User: The target is an HTH arsR-type domain-containing protein from Blastopirellula: MATFPSQNSAVDTESLAQTDEARISAAALFHALGDPARLQLATLLIHRELCVSQLAELVDDSLPAVSQRLKLLKQERIVKARRDGKHVYYQLDDDHIATLVINALAHAEESR

The starting design is a 71-residue minibinder: SIADLFRPAIRHMRENGMDKPADSFAYLLRLLEEGDDLDDIRYTAQDFYDHLRPELDPRAVRMLEDLIDAM

Folding the sequences together gives this model.
């Protein structure tokens, strides 16, 4: 099994932003999170797995509304779904997404 | 078709002020008409069934059960 180069975990941010395609994809990610209701769902999923009905109760919204938001978040790879018996449980797609949401909320809570 | 059963039920629910279950059935119908993955529709229907069952009349309950069982 091949391993990646011995480059350390520090990321070269200039290299990450070199292509128009990468910038467009990242912009789509931020656009998908740029809705308070979708961001609220992503926030609730930080380090948790929840199904549609649990999320709907937590946000006090309808099952269709939450289902539609989760479908969009899944399409944009912000969340992923895991099937467990009769139900689907959602979680954030990876730790990068979780860090992004946490940092955005932390910044927003700084006083102004 | 399943769609042919859902539309009259949705109309009936709305005429009787049952907009919450009507919205849920309408969403499922939209998924069916858009040709979404049948397994994803089944799981969505199961989630709606578990949450909505206490609020639905027996006919609507059976419609959801039939949809879930058909997929």
């Amino acid at each position: 099994m091949a391993t990646f180069p011995s480059q350390n975990s520090a990321v070269d941010t200039e290299s990450l932003a070199q292509t128009d395609e990468a910038r467009i994809s990242a912009a789509a990610l931020f656009h998908a999170l740029g809705d308070p209701a979708r961001l609220q769902l992503a926030t609730l999923l930080i380090h948790r797995e929840l199904c549609v009905s649990q999320l709907a109760e937590l946000v006090d919204d309808s099952l269709p509304a939450v289902s539609q938001r989760l479908k969009l978040l899944k399409q944009e790879r912000i969340v992923k779904a895991r099937r467990d018996g009769k139900h689907v449980y959602y979680q954030l797609d990876d730790d990068h997404i979780a860090t992004l949401v946490i940092n955005a909320l932390a910044h927003a809570e700084e006083s102004r | 078709s399943i769609a042919d059963l859902f539309r009259p039920a949705i109309r009936h629910m709305r005429e009787n002020g049952m907009d919450k279950p009507a919205d849920s059935f309408a969403y499922l119908l939209r998924l069916l008409e858009e040709g979404d993955d049948l397994d994803d529709i089944r799981y969505t229907a199961q989630d709606f069934y578990d949450h909505l069952r206490p609020e639905l009349d027996p006919r609507a309950v059976r419609m959801l059960e039939d949809l879930i069982d058909a997929m």

How does it sit?

Model: All structures and binding outcomes here are computed, not measured. From binder helix 2, Y27 rests against target P64, S67 and Q68. Binder D36 pairs with target K71, while D37, D39 and D40 gather around target R83. Along binder helix 3, Y43 lies over the strands and loop from target R83 to V88, and F48, H51 and L52 surround target L63.

User: The first step is Y27→L + D40→Q, replacing that helix 2 ring and a partner of target R83. Which way does predicted affinity move?

Model: Sharply downward, and the binder has no reliable placement. Losing ring surface, charge or both could be responsible. The start remains the parent sequence, the best design so far, on which each step builds.

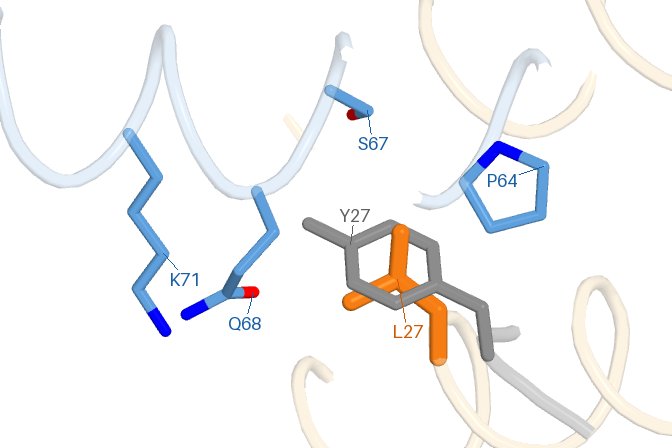
Y27→L near target P64, S67, Q68 and K71, with the old side chain gray, the new one orange and target residues blue. Throughout, dashed lines are the polar contacts of just the one model drawn; the text goes by what most predictions agree on, which may be fewer bonds.

User: D40→Q + L52→I alters helix 3 contacts with target R83 and L63, respectively. Claim: it is predicted to bind better than the parent sequence. Agree or disagree?

Model: Disagree; predicted binding is worse, and the docking is uncertain. Glutamine cannot form a salt bridge, and isoleucine's branching may fit L63 poorly.

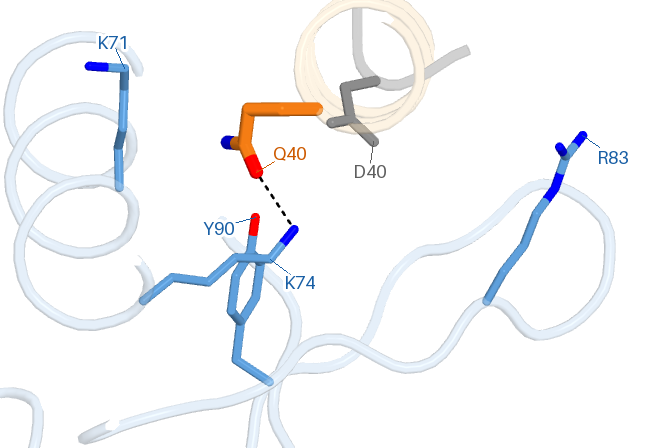
D40→Q with target K71, K74, R83 and Y90.

User: Give me a call on Y27→L + D39→P, changing the ring beside target P64 and another partner of target R83: keep, cut or indifferent?

Model: Cut; modelled binding worsens greatly, with no dependable arrangement. Proline removes a charge and may disturb the start of helix 3, though the lost ring could also explain it.

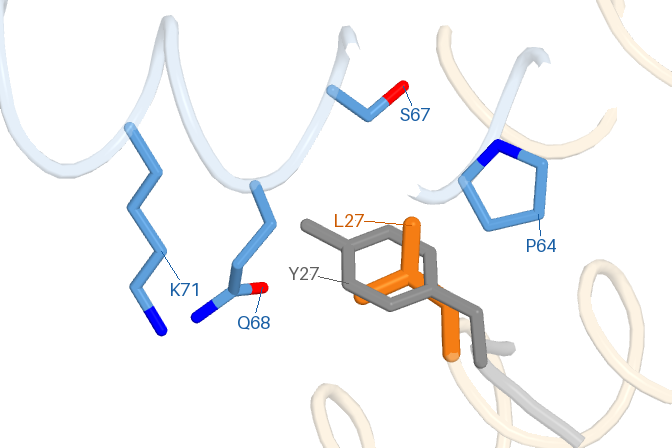
Y27→L beside target P64, S67, Q68 and K71.

User: Y27→N + R30→Q replaces the same ring and an arginine hydrogen-bonded to target Q68. Where does predicted affinity go?

Model: It stays about level. N27 touches only target P64, and Q30 has no lasting contact. Binder D47 shifts from target H87 to C51 and the backbone of V52 and S53, perhaps offsetting the losses. The parent sequence stands.

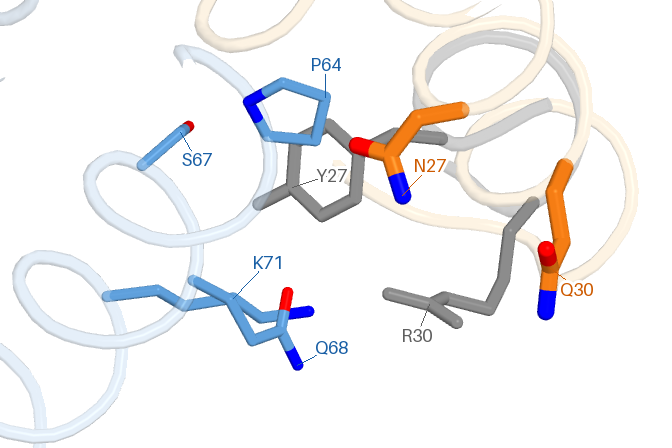
Y27→N + R30→Q with target P64, S67, Q68 and K71.

User: D40→E + H51→F changes a partner of target R83 and the histidine against target S53 and L63. Claim: predicted binding improves. Agree?

Model: Disagree; it is predicted to weaken, and the binding geometry is unclear. Glutamate preserves the charge, so its extra length or the loss of histidine's polar ring may matter.

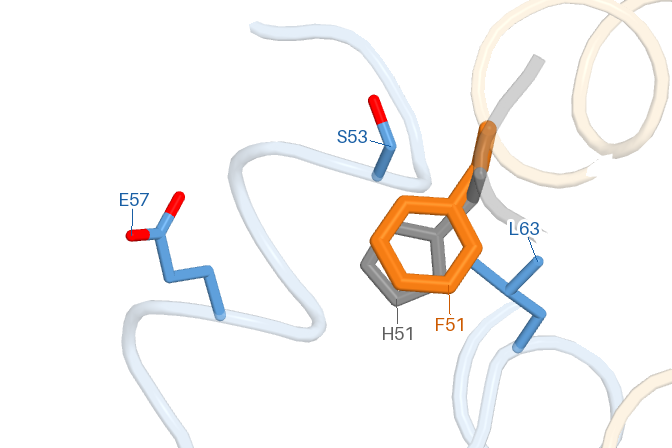
H51→F near target S53, E57 and L63.

User: Y27→D + Y43→W replaces the tyrosine at target P64 and the one covering target R83, K86, H87 and V88, which also hydrogen-bonds to the G85 backbone. Your call?

Model: Cut; computed binding falls steeply, with no trustworthy placement. Aspartate offers little packing surface and tryptophan lacks the hydroxyl, so either patch could suffer.

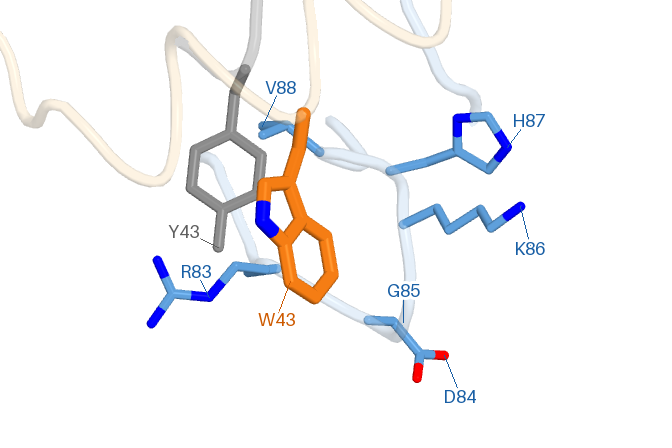
Y43→W with target R83 through V88.

User: D39→Y alone replaces an acid bridged to target R83. Which direction does expected affinity take?

Model: Downward. Y39 finds no stable partner, and binder D47 loses its hydrogen bond to target H87. Binder D40 gains a salt bridge to target K74, apparently too little compensation. This suggests that the charge at 39 is useful.

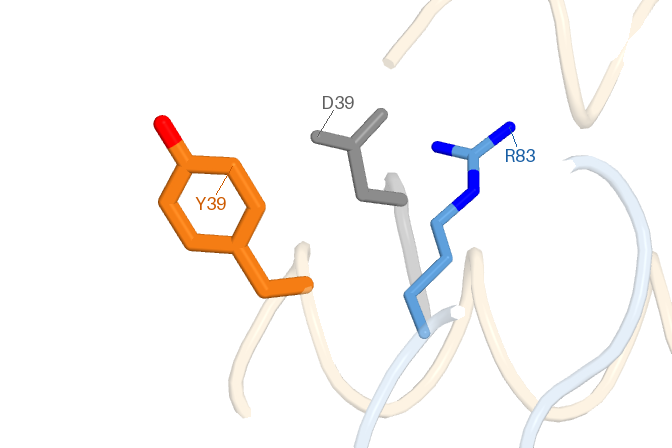
D39→Y beside target R83.

User: F48→M replaces the helix 3 ring against target L63 and P64. Claim: this is a better predicted binder. Agree?

Model: Disagree; it is modelled as worse, without a settled position. That hydrophobic patch probably suits a broad, rigid ring better than flexible methionine.

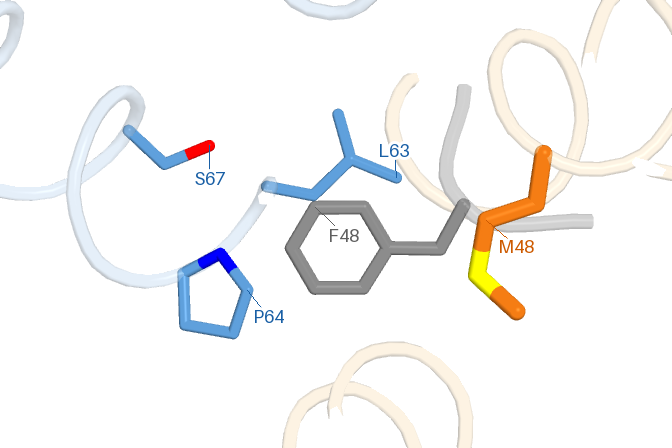
F48→M with target L63, P64 and S67.

User: K20→E reverses a helix 2 charge that has no consistent target contact. Keep, cut or indifferent?

Model: Keep; predicted binding improves greatly, making this the parent sequence. E20 touches target S62 and hydrogen-bonds to the L63 backbone. Binder L31 meets target K71 and binder D40 pairs with K74, while binder D47 and D50 let go of H87. An acid plausibly suits the exposed backbone amides where a target helix begins, and this generally basic surface.

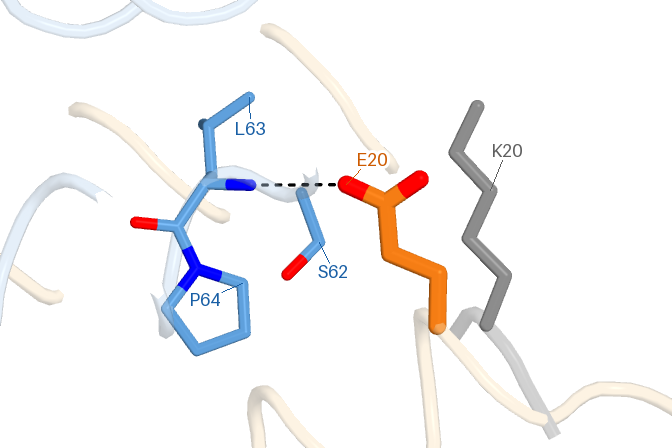
K20→E near target S62, L63 and P64.

User: Y43→W + P54→D changes the tyrosine over the target's G85 loop and a helix 3 proline without a regular partner. How does predicted affinity move?

Model: Far downward. W43 retains target R83 and V88 but loses G85, K86 and H87. Binder D37 and D39 also release R83, although H51 and L52 gain packing. The larger ring may disrupt this patch, but the proline replacement could contribute.

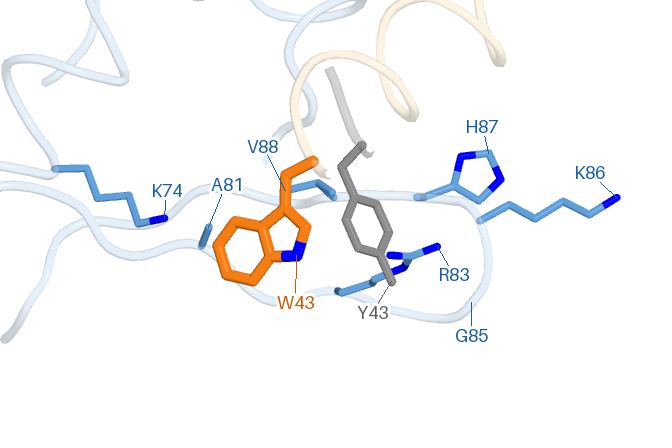
Y43→W among target residues including R83, G85, K86, H87 and V88.

User: Y27→H alone changes the ring against target P64, S67 and Q68. Claim: modelled binding beats the parent sequence. Agree?

Model: Disagree; it is predicted to be much worse. H27 keeps those neighbours and adds a hydrogen bond to S67, while binder E34 pairs with target K71. The contacts do not explain the drop; tyrosine's larger surface may matter.

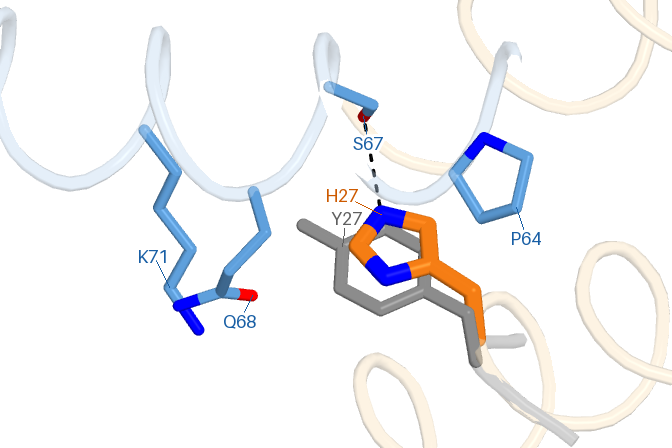
Y27→H with target P64, S67, Q68 and K71.

User: In L31→A + V61→I, the leucine touches target K71, and the helix 4 valine is off the interface. Your call?

Model: Keep; computed binding improves, and this becomes the parent sequence. Neither new residue holds a target contact, but binder Y27 gains hydrogen bonds to target Q68, and binder D47 meets C51. Binder E20 loses its contacts, and F48 leaves target P64. Either replacement might let the helices settle differently.

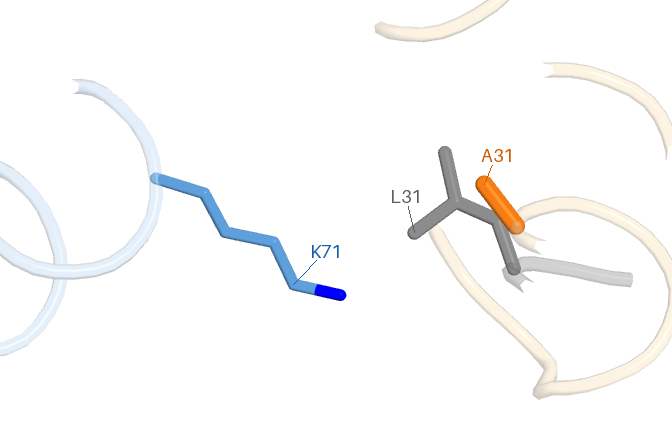
L31→A beside target K71.

User: Next is Y49→F + H51→Y. Y49 has no regular partner; H51 touches target S53, E57 and L63, hydrogen-bonding to E57. Where does predicted affinity head?

Model: Essentially nowhere, so the parent sequence stays. F49 remains off the interface, and Y51 keeps S53 and L63 but loses E57, suggesting that hydrogen bond is dispensable.

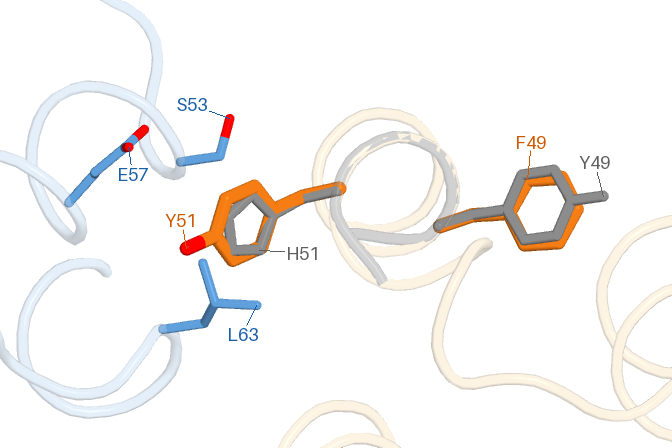
Y49→F + H51→Y with target S53, E57 and L63.

User: H51→Y + E55→Q changes that histidine again, plus a helix 3 acid with no persistent target contact. Claim: predicted binding strengthens. Agree?

Model: Disagree; the prediction is far worse. Y51 touches only target L63, and Q55 stays unengaged. Binder Y27 loses its hydrogen bonds to Q68 and binder D47 leaves C51, though F48 regains target P64. Since Y51 is tolerated alongside F49, the lost charge may matter, but no step isolates it.

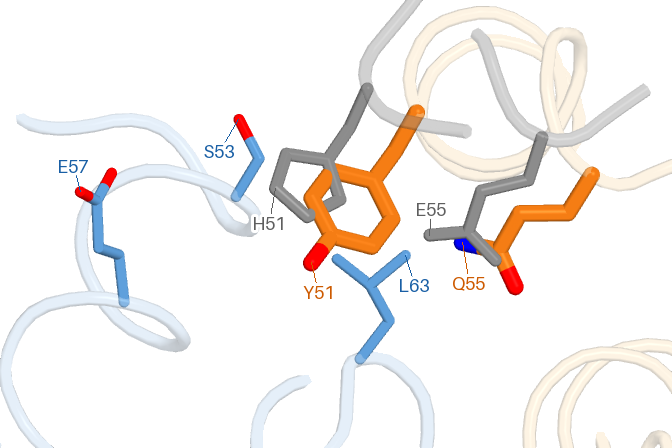
H51→Y + E55→Q with target S53, E57 and L63.

User: Y49→F + P58→A changes residues in helices 3 and 4, neither engaging the target. Keep, cut or indifferent?

Model: Indifferent; expected binding is about flat, and neither is carried forward. Both stay off the interface. Binder H51 loses its hydrogen bond to target E57, again at little apparent cost.

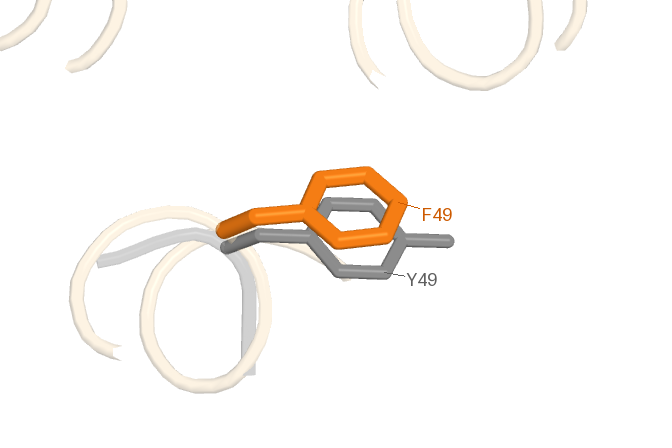
Y49→F, with no target residue near enough to draw.

User: D37→W + D40→Q replaces a loop acid paired with target R83 and a helix acid paired with target K74 and R83. Which way does predicted affinity go?

Model: Steeply downward, leaving no convincing placement. Removing acids around R83 is a likely cause, though tryptophan's bulk may contribute.

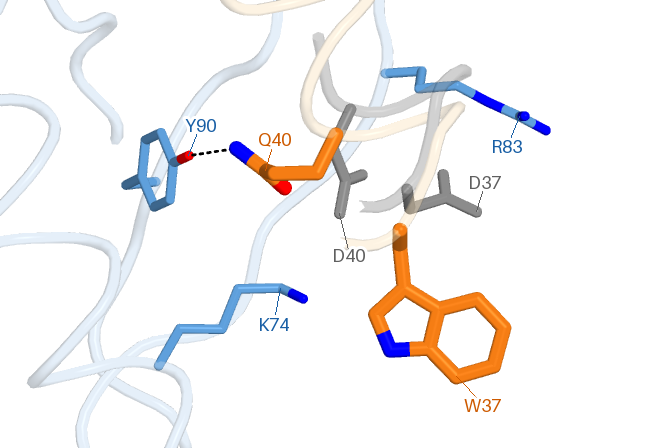
D37→W + D40→Q with target K74, R83 and Y90.

User: Which design comes out best?

Model: The one carrying K20→E + L31→A + V61→I, predicted to bind far better than the start, with a confidently modelled interface: SIADLFRPAIRHMRENGMDEPADSFAYLLRALEEGDDLDDIRYTAQDFYDHLRPELDPRAIRMLEDLIDAM

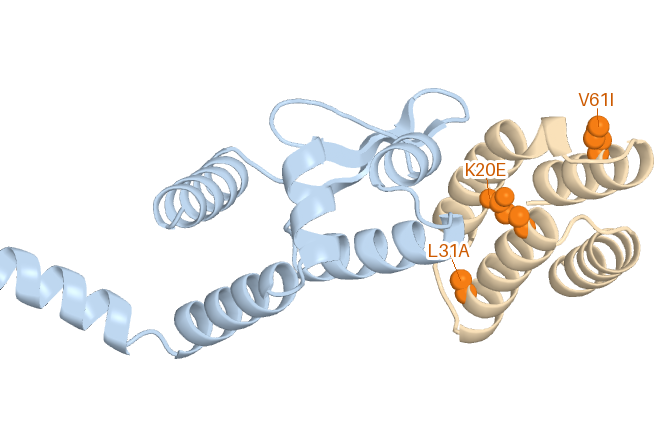
The final complex, with the target pale blue, the binder pale orange and side chains differing from the start as orange spheres.

User: What does this target want from a binder?

Model: The predictions favor acids facing its basic residues: binder D36 at target K71, D37 and D39 at R83, and D40 at both K74 and R83. They also favor aromatic packing, with binder Y27 against target P64, S67 and Q68, Y43 over the G85 loop, and F48 against V52 and L63. Binder H51 and L52 complete the L63 patch, while D47 hydrogen-bonds to target V52 and S53.

Beyond those contacts, they prefer glutamate to lysine at binder position 20, possibly for its charge, since its direct contacts do not persist, and they favor A31 together with I61.

They disfavor histidine at 27, tyrosine at 39 and methionine at 48, each tested alone. Every step replacing D40 or introducing L27 or W43 also fares worse, but always with a second replacement, so those warnings are less certain.